# Fitting a two-helix minibinder to ureidoglycolate hydrolase

The target is ureidoglycolate hydrolase from Alphaproteobacteria, an enzyme of purine breakdown.

Target sequence: MQRFKAVPLTAEAFAPYGEVLAHKGEVKQQPVPGAFDRTDDAPVPSLSLLRIDTANALPVVIDRLERHPFSAQSFIPTEGGRCLLIVCDTAADGSPDIASTKAFITEKREGITYKRNVWHRSVTALEAPSQFASVMAQTGDGRDNIFFDLAAPIEIVAG

The binder is a 64-residue miniprotein that presents two helices to it.

Starting design: MSNHKPSKEERRLQRELRRLQFQLAVAQMDYSIADGADEDKLVEEINRLARAVRKVMRQIEAVR

Predicted structure:
């Protein structure tokens, strides 16, 4: 079973996968135009409120990833929000490149935006209760999620 | 630009479509925070609901 260490989230390390939603303090309003990246196949704007009442603890074992082909996806904490983010690169055949897996802990309870098509894990809260606003445009026909079941599980361990 | 006037059957199918789309959206939201065995059941439910939505969409096109 491959093992990966979780490290504190940084904008630099996360940049291939998306944006860390942390105001830089240089202007009053800081736009995040990538948060609304979508294709014409996802015409339905959506904002959802999520509540998680149970915390995970490292190590975690995962056996599934997902991607959203038609829209970026944001998670913005509204309570708690320390969580584990798991991402990987896309292989030439479109599947997850498991060896490239990176795991991040949102130690400052940062929000994030995943770029469209990034292989990632669903929200893995490390404290409870945690609540998020989630933003993603939707297709309306169920094509929003592409799942990939890993042939072998992977383990994320504390750093 | 649409001057389409749906039949009684199309209106019935549109109501069914909205019902299924609501169920699908709920399952998708539940998946985004699921773990373990609940996760597997939610993936199965999402896939089932997506197939049902697409079937009703095809039925609507067939009666237009």
């Amino acid at each position: 079973m491959q093992r990966f260490k979780a490290v504190p989230l940084t904008a630099e390390a996360f940049a291939p996968y998306g944006e860390v939603l942390a105001h830089k303090g240089e202007v009053k309003q800081q736009p995040v135009p990538g948060a609304f990246d979508r294709t014409d196949d996802a015409p339905v704007p959506s904002l959802s409120l999520l509540r998680i009442d149970t915390a995970n603890a490292l190590p975690v074992v995962i056996d599934r990833l997902e991607r959203h082909p038609f829209s970026a996806q944001s998670f913005i904490p509204t309570e708690g929000g320390r969580c584990l983010l798991i991402v990987c690169d896309t292989a030439a055949d479109g599947s997850p490149d498991i060896a490239s897996t990176k795991a991040f802990i949102t130690e400052k309870r940062e929000g994030i935006t995943y770029k469209r098509n990034v292989w990632h894990r669903s929200v893995t809260a490390l404290e409870a209760p945690s609540q998020f606003a989630s933003v993603m445009a939707q297709t309306g026909d169920g094509r929003d999620n592409i799942f990939f079941d890993l042939a072998a599980p992977i383990e994320i361990v504390a750093g | 630009m649409s001057n389409h006037k749906p039949s009684k059957e199309e209106r019935r199918l549109q109501r069914e479509l909205r019902r299924l789309q609501f169920q699908l959206a709920v399952a998708q939201m539940d998946y985004s925070i699921a773990d373990g065995a609940d996760e597997d059941k939610l993936v199965e439910e999402i896939n089932r609901l997506a197939r049902a939505v697409r079937k009703v969409m095809r039925q609507i096109e067939a009666v237009r």

The site spans strands and loops. The target's strands offer small serines (S46, S48, S134), hydrophobic side chains (L50, I52, F75, F147) and the charged R64 and E66. One loop carries R121, S122 and V123, and another runs from Q138 through G140, D141 and G142 to N145.

All structures and binding effects here are computed rather than measured, and they could be wrong. Substitutions are always in the binder, and each mutant is built on and compared with the running best, initially the starting design.

## Where the helices meet strands and loops

What happens with Y31R and N47M? Predicted binding is sharply reduced. The binder's Y31, on helix 1, lies against the target's R64, E66 and F147, while N47 on helix 2 only grazes F147. The mutant cannot be placed reliably, so there are no new contacts to read. Trading a ring for a positive charge near R64 may hurt, but the methionine could contribute too.

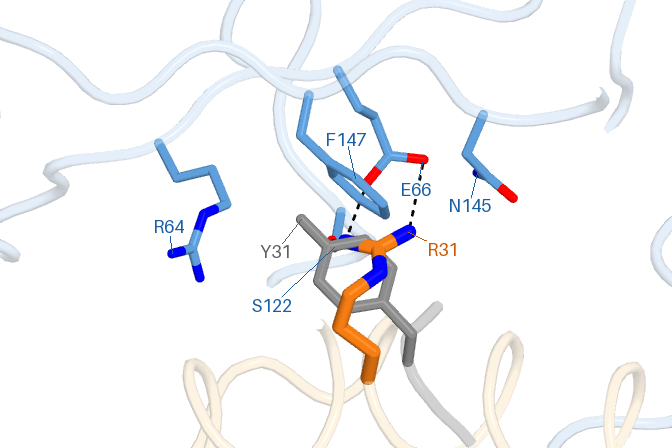
Y31R near the target's R64, E66 and F147, with the old side chain in gray, the new one in orange and target residues in blue. In every panel, a dashed line is a polar contact in that particular model; the discussion ignores those that don't recur across predictions.

How do I33Q and V53H fare? They bring a large predicted loss. I33 on helix 1 rests on the target's L50 and I52, and V53 on helix 2 meets the target's D141. The model finds no dependable binding mode afterwards. A polar amide is plausibly a poor partner for two aliphatic residues, and histidine may crowd the loop.

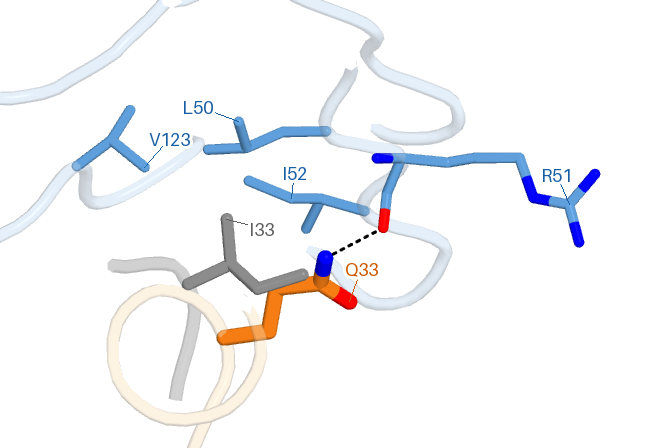
I33Q with the target's L50, R51, I52 and V123.

What about L24Q with V53R? The modelled interaction gets much weaker. L24 on helix 1 brushes the target's D141 and G142, close to where V53 sits. Arginine could in principle pair with D141, but the mutant's placement is too uncertain to show it. Both mutants with a larger residue at 53 suggest limited room, though each carries a second change.

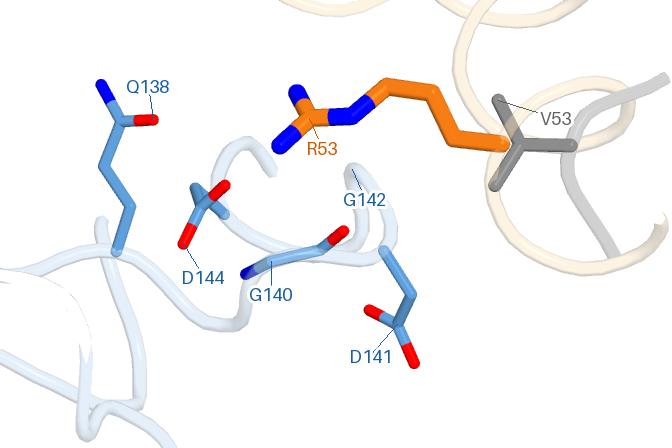
V53R beside the target's G140, D141 and G142.

And Y31R paired with S32E, both on helix 1? This is predicted to be deleterious. R31 forms a salt bridge with the target's E66 and still touches F147. S32 had a backbone hydrogen bond to the target's V123; E32 instead bonds to Q73 and brings its negative charge close to E66. The binder's I33 also leaves the target's L50. The new polar contacts apparently fail to cover these costs.

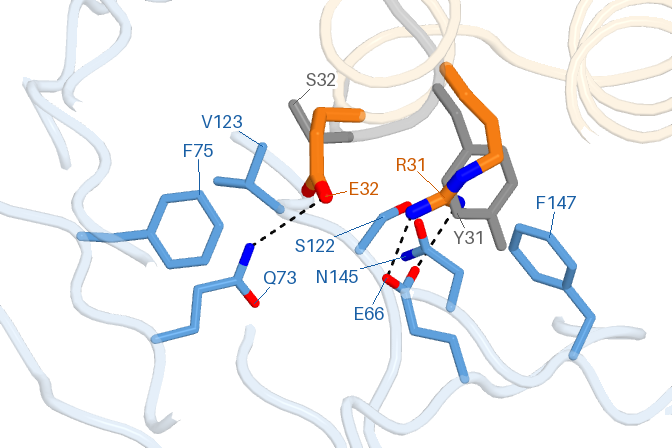
Y31R and S32E among the target's E66, Q73, V123 and F147.

## The serine patch and the surfaces beside it

What do M29F and A50G do? Predicted binding is improved. On helix 1, M29 reaches only the target's S48, whereas F29 covers S46, S48, L50 and S134. Small serines probably leave room for a broad, flat ring. On helix 2, glycine lightens the contact that A50 made with the target's G142. The binder's L24 now settles on G142 and its Q28 gains a hydrogen bond to Q138, although I46 eases away from F147. The credit cannot be divided, and both substitutions enter the running best.

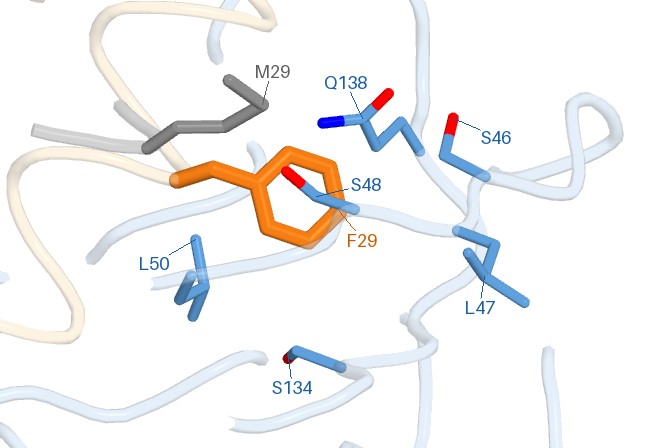
M29F over the target's S46, S48, L50 and S134.

How does the binder respond to Q21N and M57R? The result is a predicted loss. Q21 on helix 1 hydrogen-bonds to the backbone of the target's G140, and the shorter asparagine merely touches that residue. On helix 2, R57 keeps methionine's contact with the target's D141, adding a salt bridge to it and a bond to the G140 backbone. Perhaps these exposed interactions, which compete with water, cannot replace the glutamine's bond.

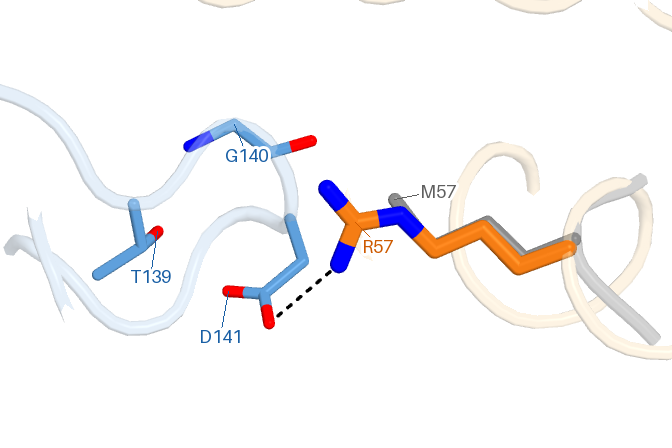
M57R next to the target's T139, G140 and D141.

What follows from the conservative pair Y31F and I46V? The modelled interaction weakens. Without its hydroxyl, the ring at 31 keeps the target's E66 and F147 but loses R64. V46 on helix 2 makes firmer contact with F147 than isoleucine did. However, the binder's S32 leaves the target's F75, and A34, in the loop between the helices, loses its backbone bond to S122. Small changes here seem to unsettle their neighbours.

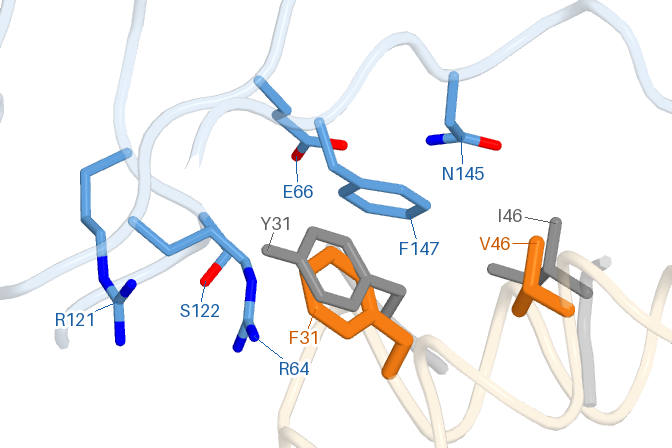
Y31F and I46V around the target's R64, E66 and F147.

## The arginine pair and the glycine loop

What is the effect of L24F and E39K? Predicted binding falls steeply. E39 on helix 2 forms salt bridges with the target's R64 and R121, despite the nearby D63. Lysine loses both and sets a positive charge beside R121, though it does bond to S122. F24 touches the target's G142 as leucine did, but the binder's Q28 loses its hydrogen bonds to Q138 and D144. Charge reversal and a bulky ring beside Q28 are both plausible causes.

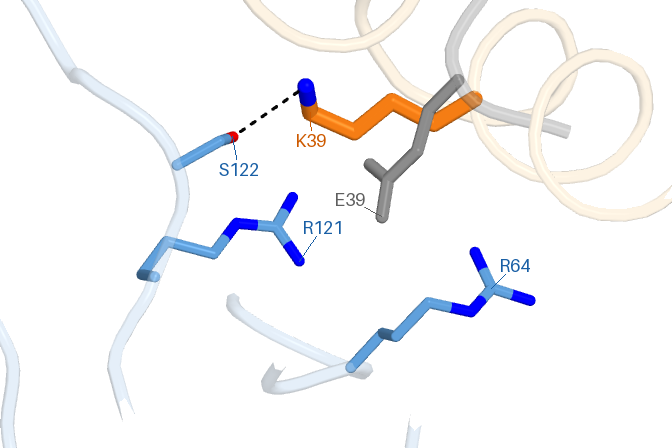
E39K with the target's R64, R121 and S122.

How about Q21Y together with G50H? They are predicted to be strongly deleterious. Q21 had its bond to the target's G140 backbone, and the binder's G50 lay just within reach of D141 and G142. With rings at both positions, the model cannot settle on a placement. The helices may run too close to this loop for so much bulk.

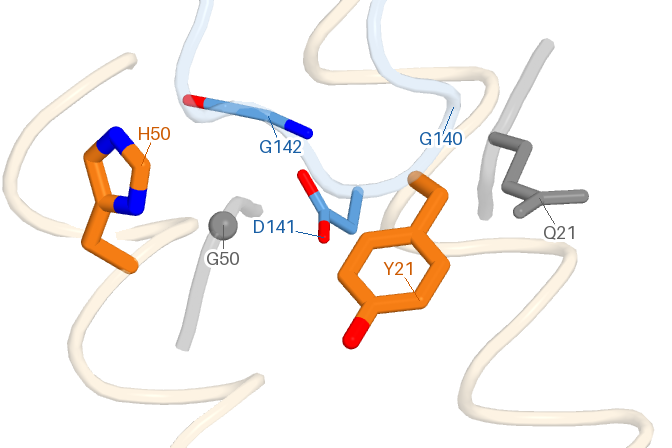
Q21Y and G50H by the target's G140, D141 and G142.

What if F29M is combined with R54M? Predicted binding is reduced. Back at methionine, position 29 touches only the target's S48. R54 on helix 2 donates a hydrogen bond to the backbone of the target's D141, while M54 can only lean against that residue. The binder's Q28 and A34 also lose their bonds to Q138 and S122. Each substitution gives something up, so either could be responsible.

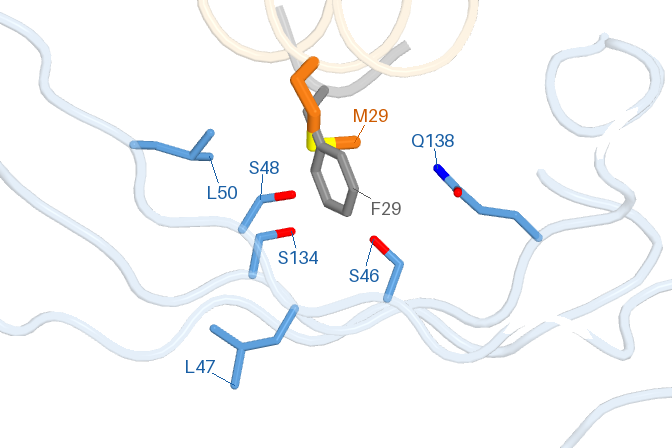
F29M over the target's S46, S48, L50 and S134.

And F29V with R54H? This pair gives a predicted loss. Valine touches the target's S48 and L50 but falls short of S46 and S134. Histidine contacts D141 without arginine's backbone bond, the binder's M57 drifts off D141, and its A34 loses the bond to S122. Hydrophobicity alone may not suffice at 29, though the change at 54 clouds the comparison.

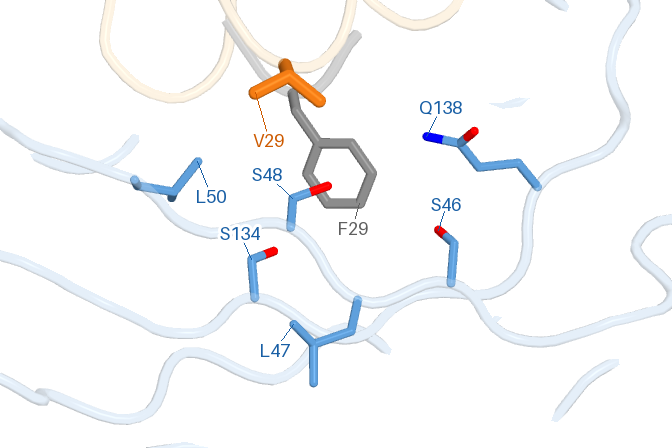
F29V facing the target's S46, S48, L50 and S134.

## Polar contacts along the site

What comes of M1Q and A25S? The modelled interaction gets stronger. Position 1, at the binder's tip, has no lasting target contact as either residue. A25 on helix 1 only skims the target's Q138, and serine turns that into a hydrogen bond while adding very little bulk. This is the likelier explanation, although neither substitution is tested alone. Both are carried into the running best.

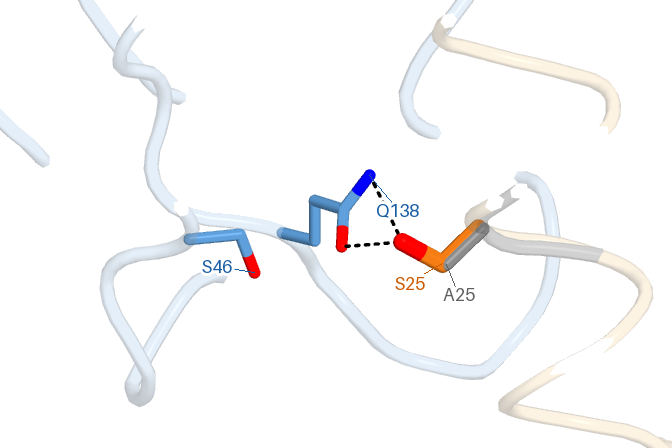
A25S with the target's S46 and Q138.

How do E39D and R54Y turn out? A large predicted loss follows. Aspartate keeps the negative charge and the salt bridge to the target's R121, but, one carbon shorter, no longer engages R64. Tyrosine at 54 gives up the D141 backbone bond and finds no stable partner, and the binder's A34 loses its bond to S122. Reach may matter as much as charge at 39.

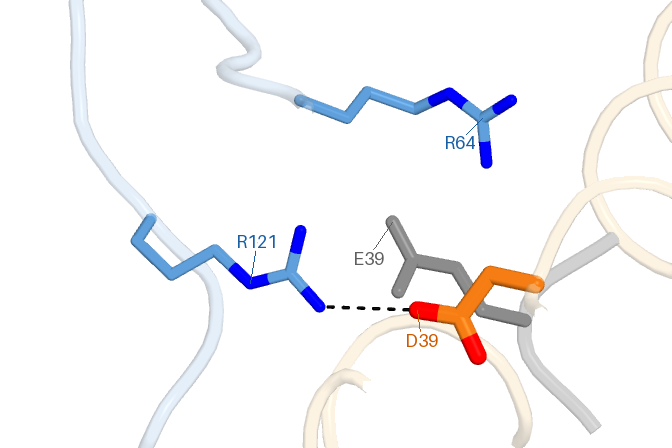
E39D near the target's R64 and R121.

What do Y31I and A34D bring? Predicted binding is essentially unchanged. Isoleucine keeps the target's F147, loses E66 and makes a backbone bond to S122. D34 trades alanine's S122 bond for a salt bridge with the target's R121, backbone bonds to N56 and V123, and contact with T124. Gains at 34 may offset a loss at 31, or both may be neutral. Neither substitution is kept.

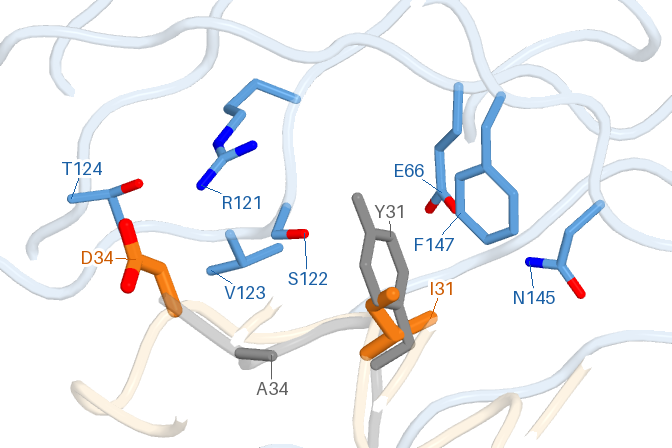
Y31I and A34D with the target's E66, R121, S122, V123, T124 and F147.

What about I46R and R54K, both on helix 2? The modelled interaction becomes far weaker. R46 lies against the target's F147, which isoleucine only brushed, while K54 loses arginine's hold on D141. The whole binder shifts: its Y31 gains contacts with the target's R64, and its Q28 exchanges bonds to Q138 and D144 for one to the G142 backbone. A positive charge at 54 appears insufficient to preserve the contact, though R46 may itself drive the shift.

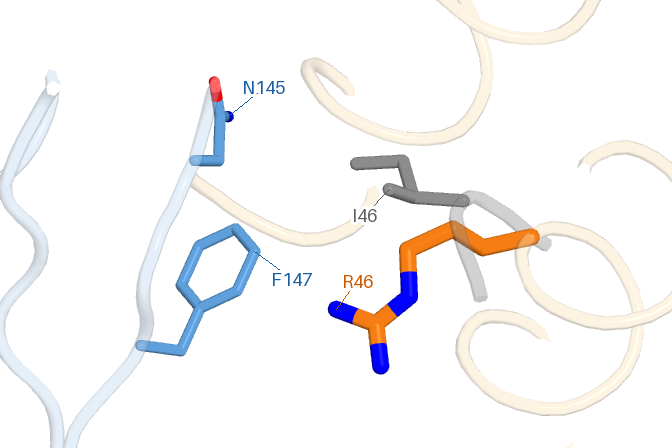
I46R beside the target's N145 and F147.

## Side-chain size across both helices

How does F29M behave alongside V43A? The pair is predicted to be deleterious. Methionine again keeps the target's S48 but misses S46 and S134. V43 on helix 2 touches the target's R64 and F147, and alanine retains only F147. The binder's E39 also lies less snugly against R64, and its D40 ends up near the like-charged D63. Thinner packing at both positions is a reasonable explanation.

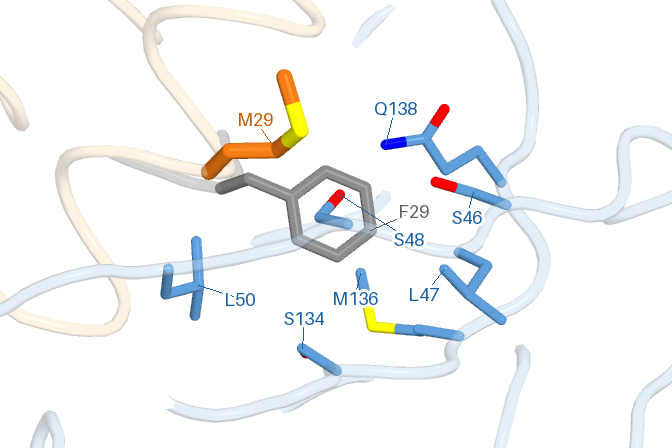
F29M against the target's S46, S48, L50 and S134.

What happens with Q21E and E39F? Predicted binding is greatly reduced. The mutant has no trustworthy placement, so only the old contacts can guide us. Glutamate lacks the amide donor that Q21 offers the target's G140 backbone, and it adds negative charge near D141. Phenylalanine cannot replace E39's salt bridges to the target's R64 and R121.

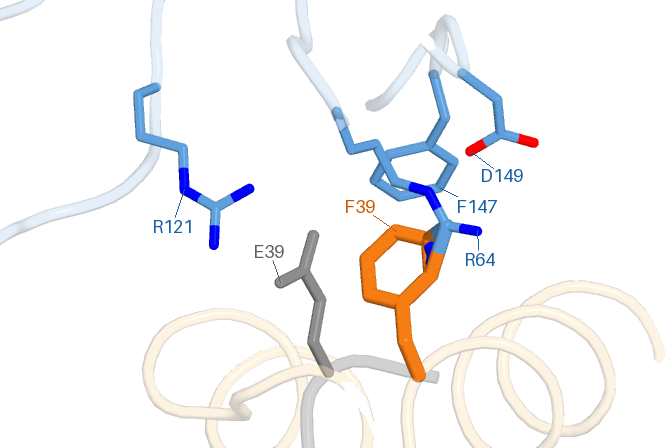
E39F with the target's R64, R121, F147 and D149.

And K41R with V53A, both on helix 2? They yield a predicted gain. Position 41 makes no persistent target contact before or after, and position 53 only skims the target's G140 and D141 either way. The differences appear nearby: the binder's L24 now also lies against G140 and D141, and its R54 adds packing against D141. A smaller residue at 53 may let the loop nestle closer, though an indirect effect of R41 remains possible. Both join the running best.

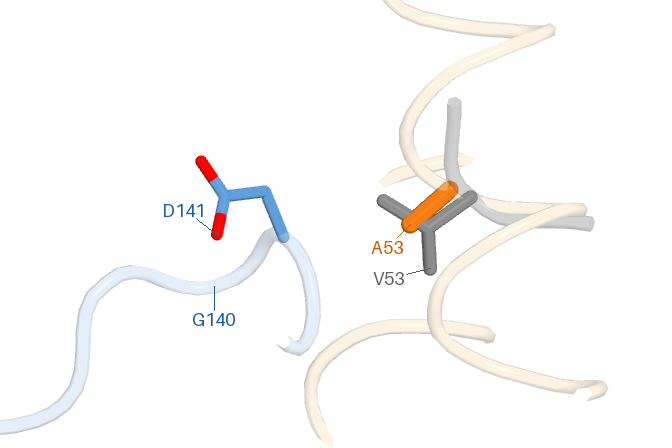
V53A next to the target's G140 and D141.

What do L24H and M57Q change? The modelled interaction gets weaker. Leucine spans the target's G140, D141 and G142, whereas histidine touches G142 and D144. Q57 swaps methionine's packing against D141 for a bond to the G140 backbone. The binder's Q28 moves against the target's M136 and N145, losing its bonds to Q138 and D144. The same bonds go missing with L24F, suggesting that a ring at 24 disturbs Q28.

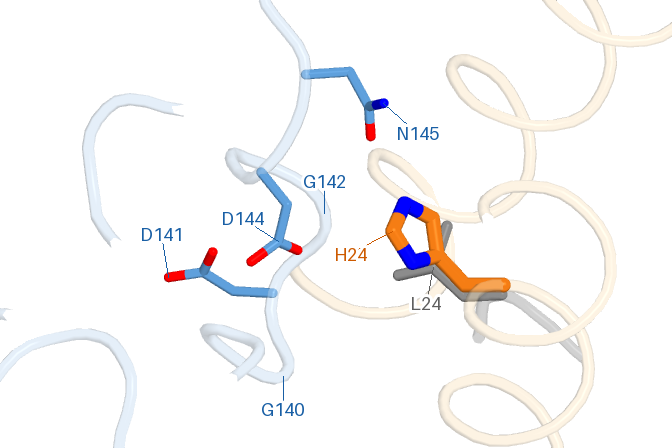
L24H along the target's G140, D141, G142, D144 and N145.

## The whole interface

The best design overall carries M1Q, A25S, M29F, K41R, A50G and V53A. Its predicted binding is much stronger than that of the starting design, and its interface is modelled with confidence.

Final design: QSNHKPSKEERRLQRELRRLQFQLSVAQFDYSIADGADEDRLVEEINRLGRAARKVMRQIEAVR

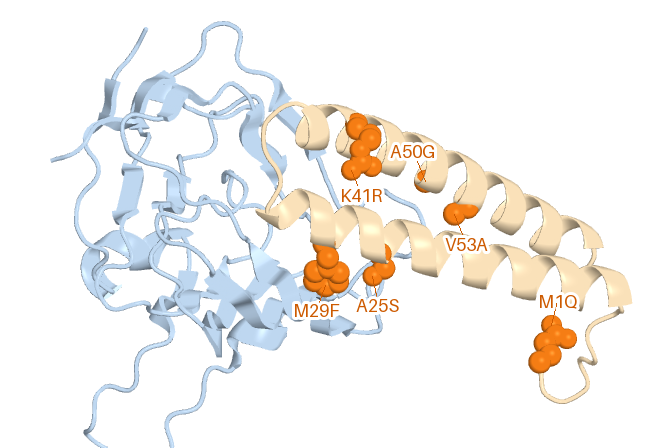
The final complex, with the target in pale blue, the binder in pale orange and side chains that differ from the start as orange spheres.

Because substitutions come in pairs, preferences at single positions remain inferences. On the target's strands, the predictions favor a broad aromatic at binder position 29 over the serines, and an aliphatic residue at 33 against L50 and I52. Around the target's F147 they favor the binder's Y31, V43 and I46, although isoleucine at 31 is tolerated alongside D34. The target's R64 and R121 suit a glutamate at 39, long enough to reach both, with the binder's D40 also pairing with R64.

Along the target's Q138 to N145 loop, the predictions favor a close fit with well-placed hydrogen bonds. The binder's Q21 and R54 bond to the loop's backbone, S25 to Q138, and Q28 to Q138, D144 and N145. Leucine at 24 and methionine at 57 supply packing, while 50 and 53 stay small.

The predictions argue against bulk beside that loop, a shortened or reversed charge at 39, an acid at 32 near the target's E66, and trading these established contacts for a new salt bridge.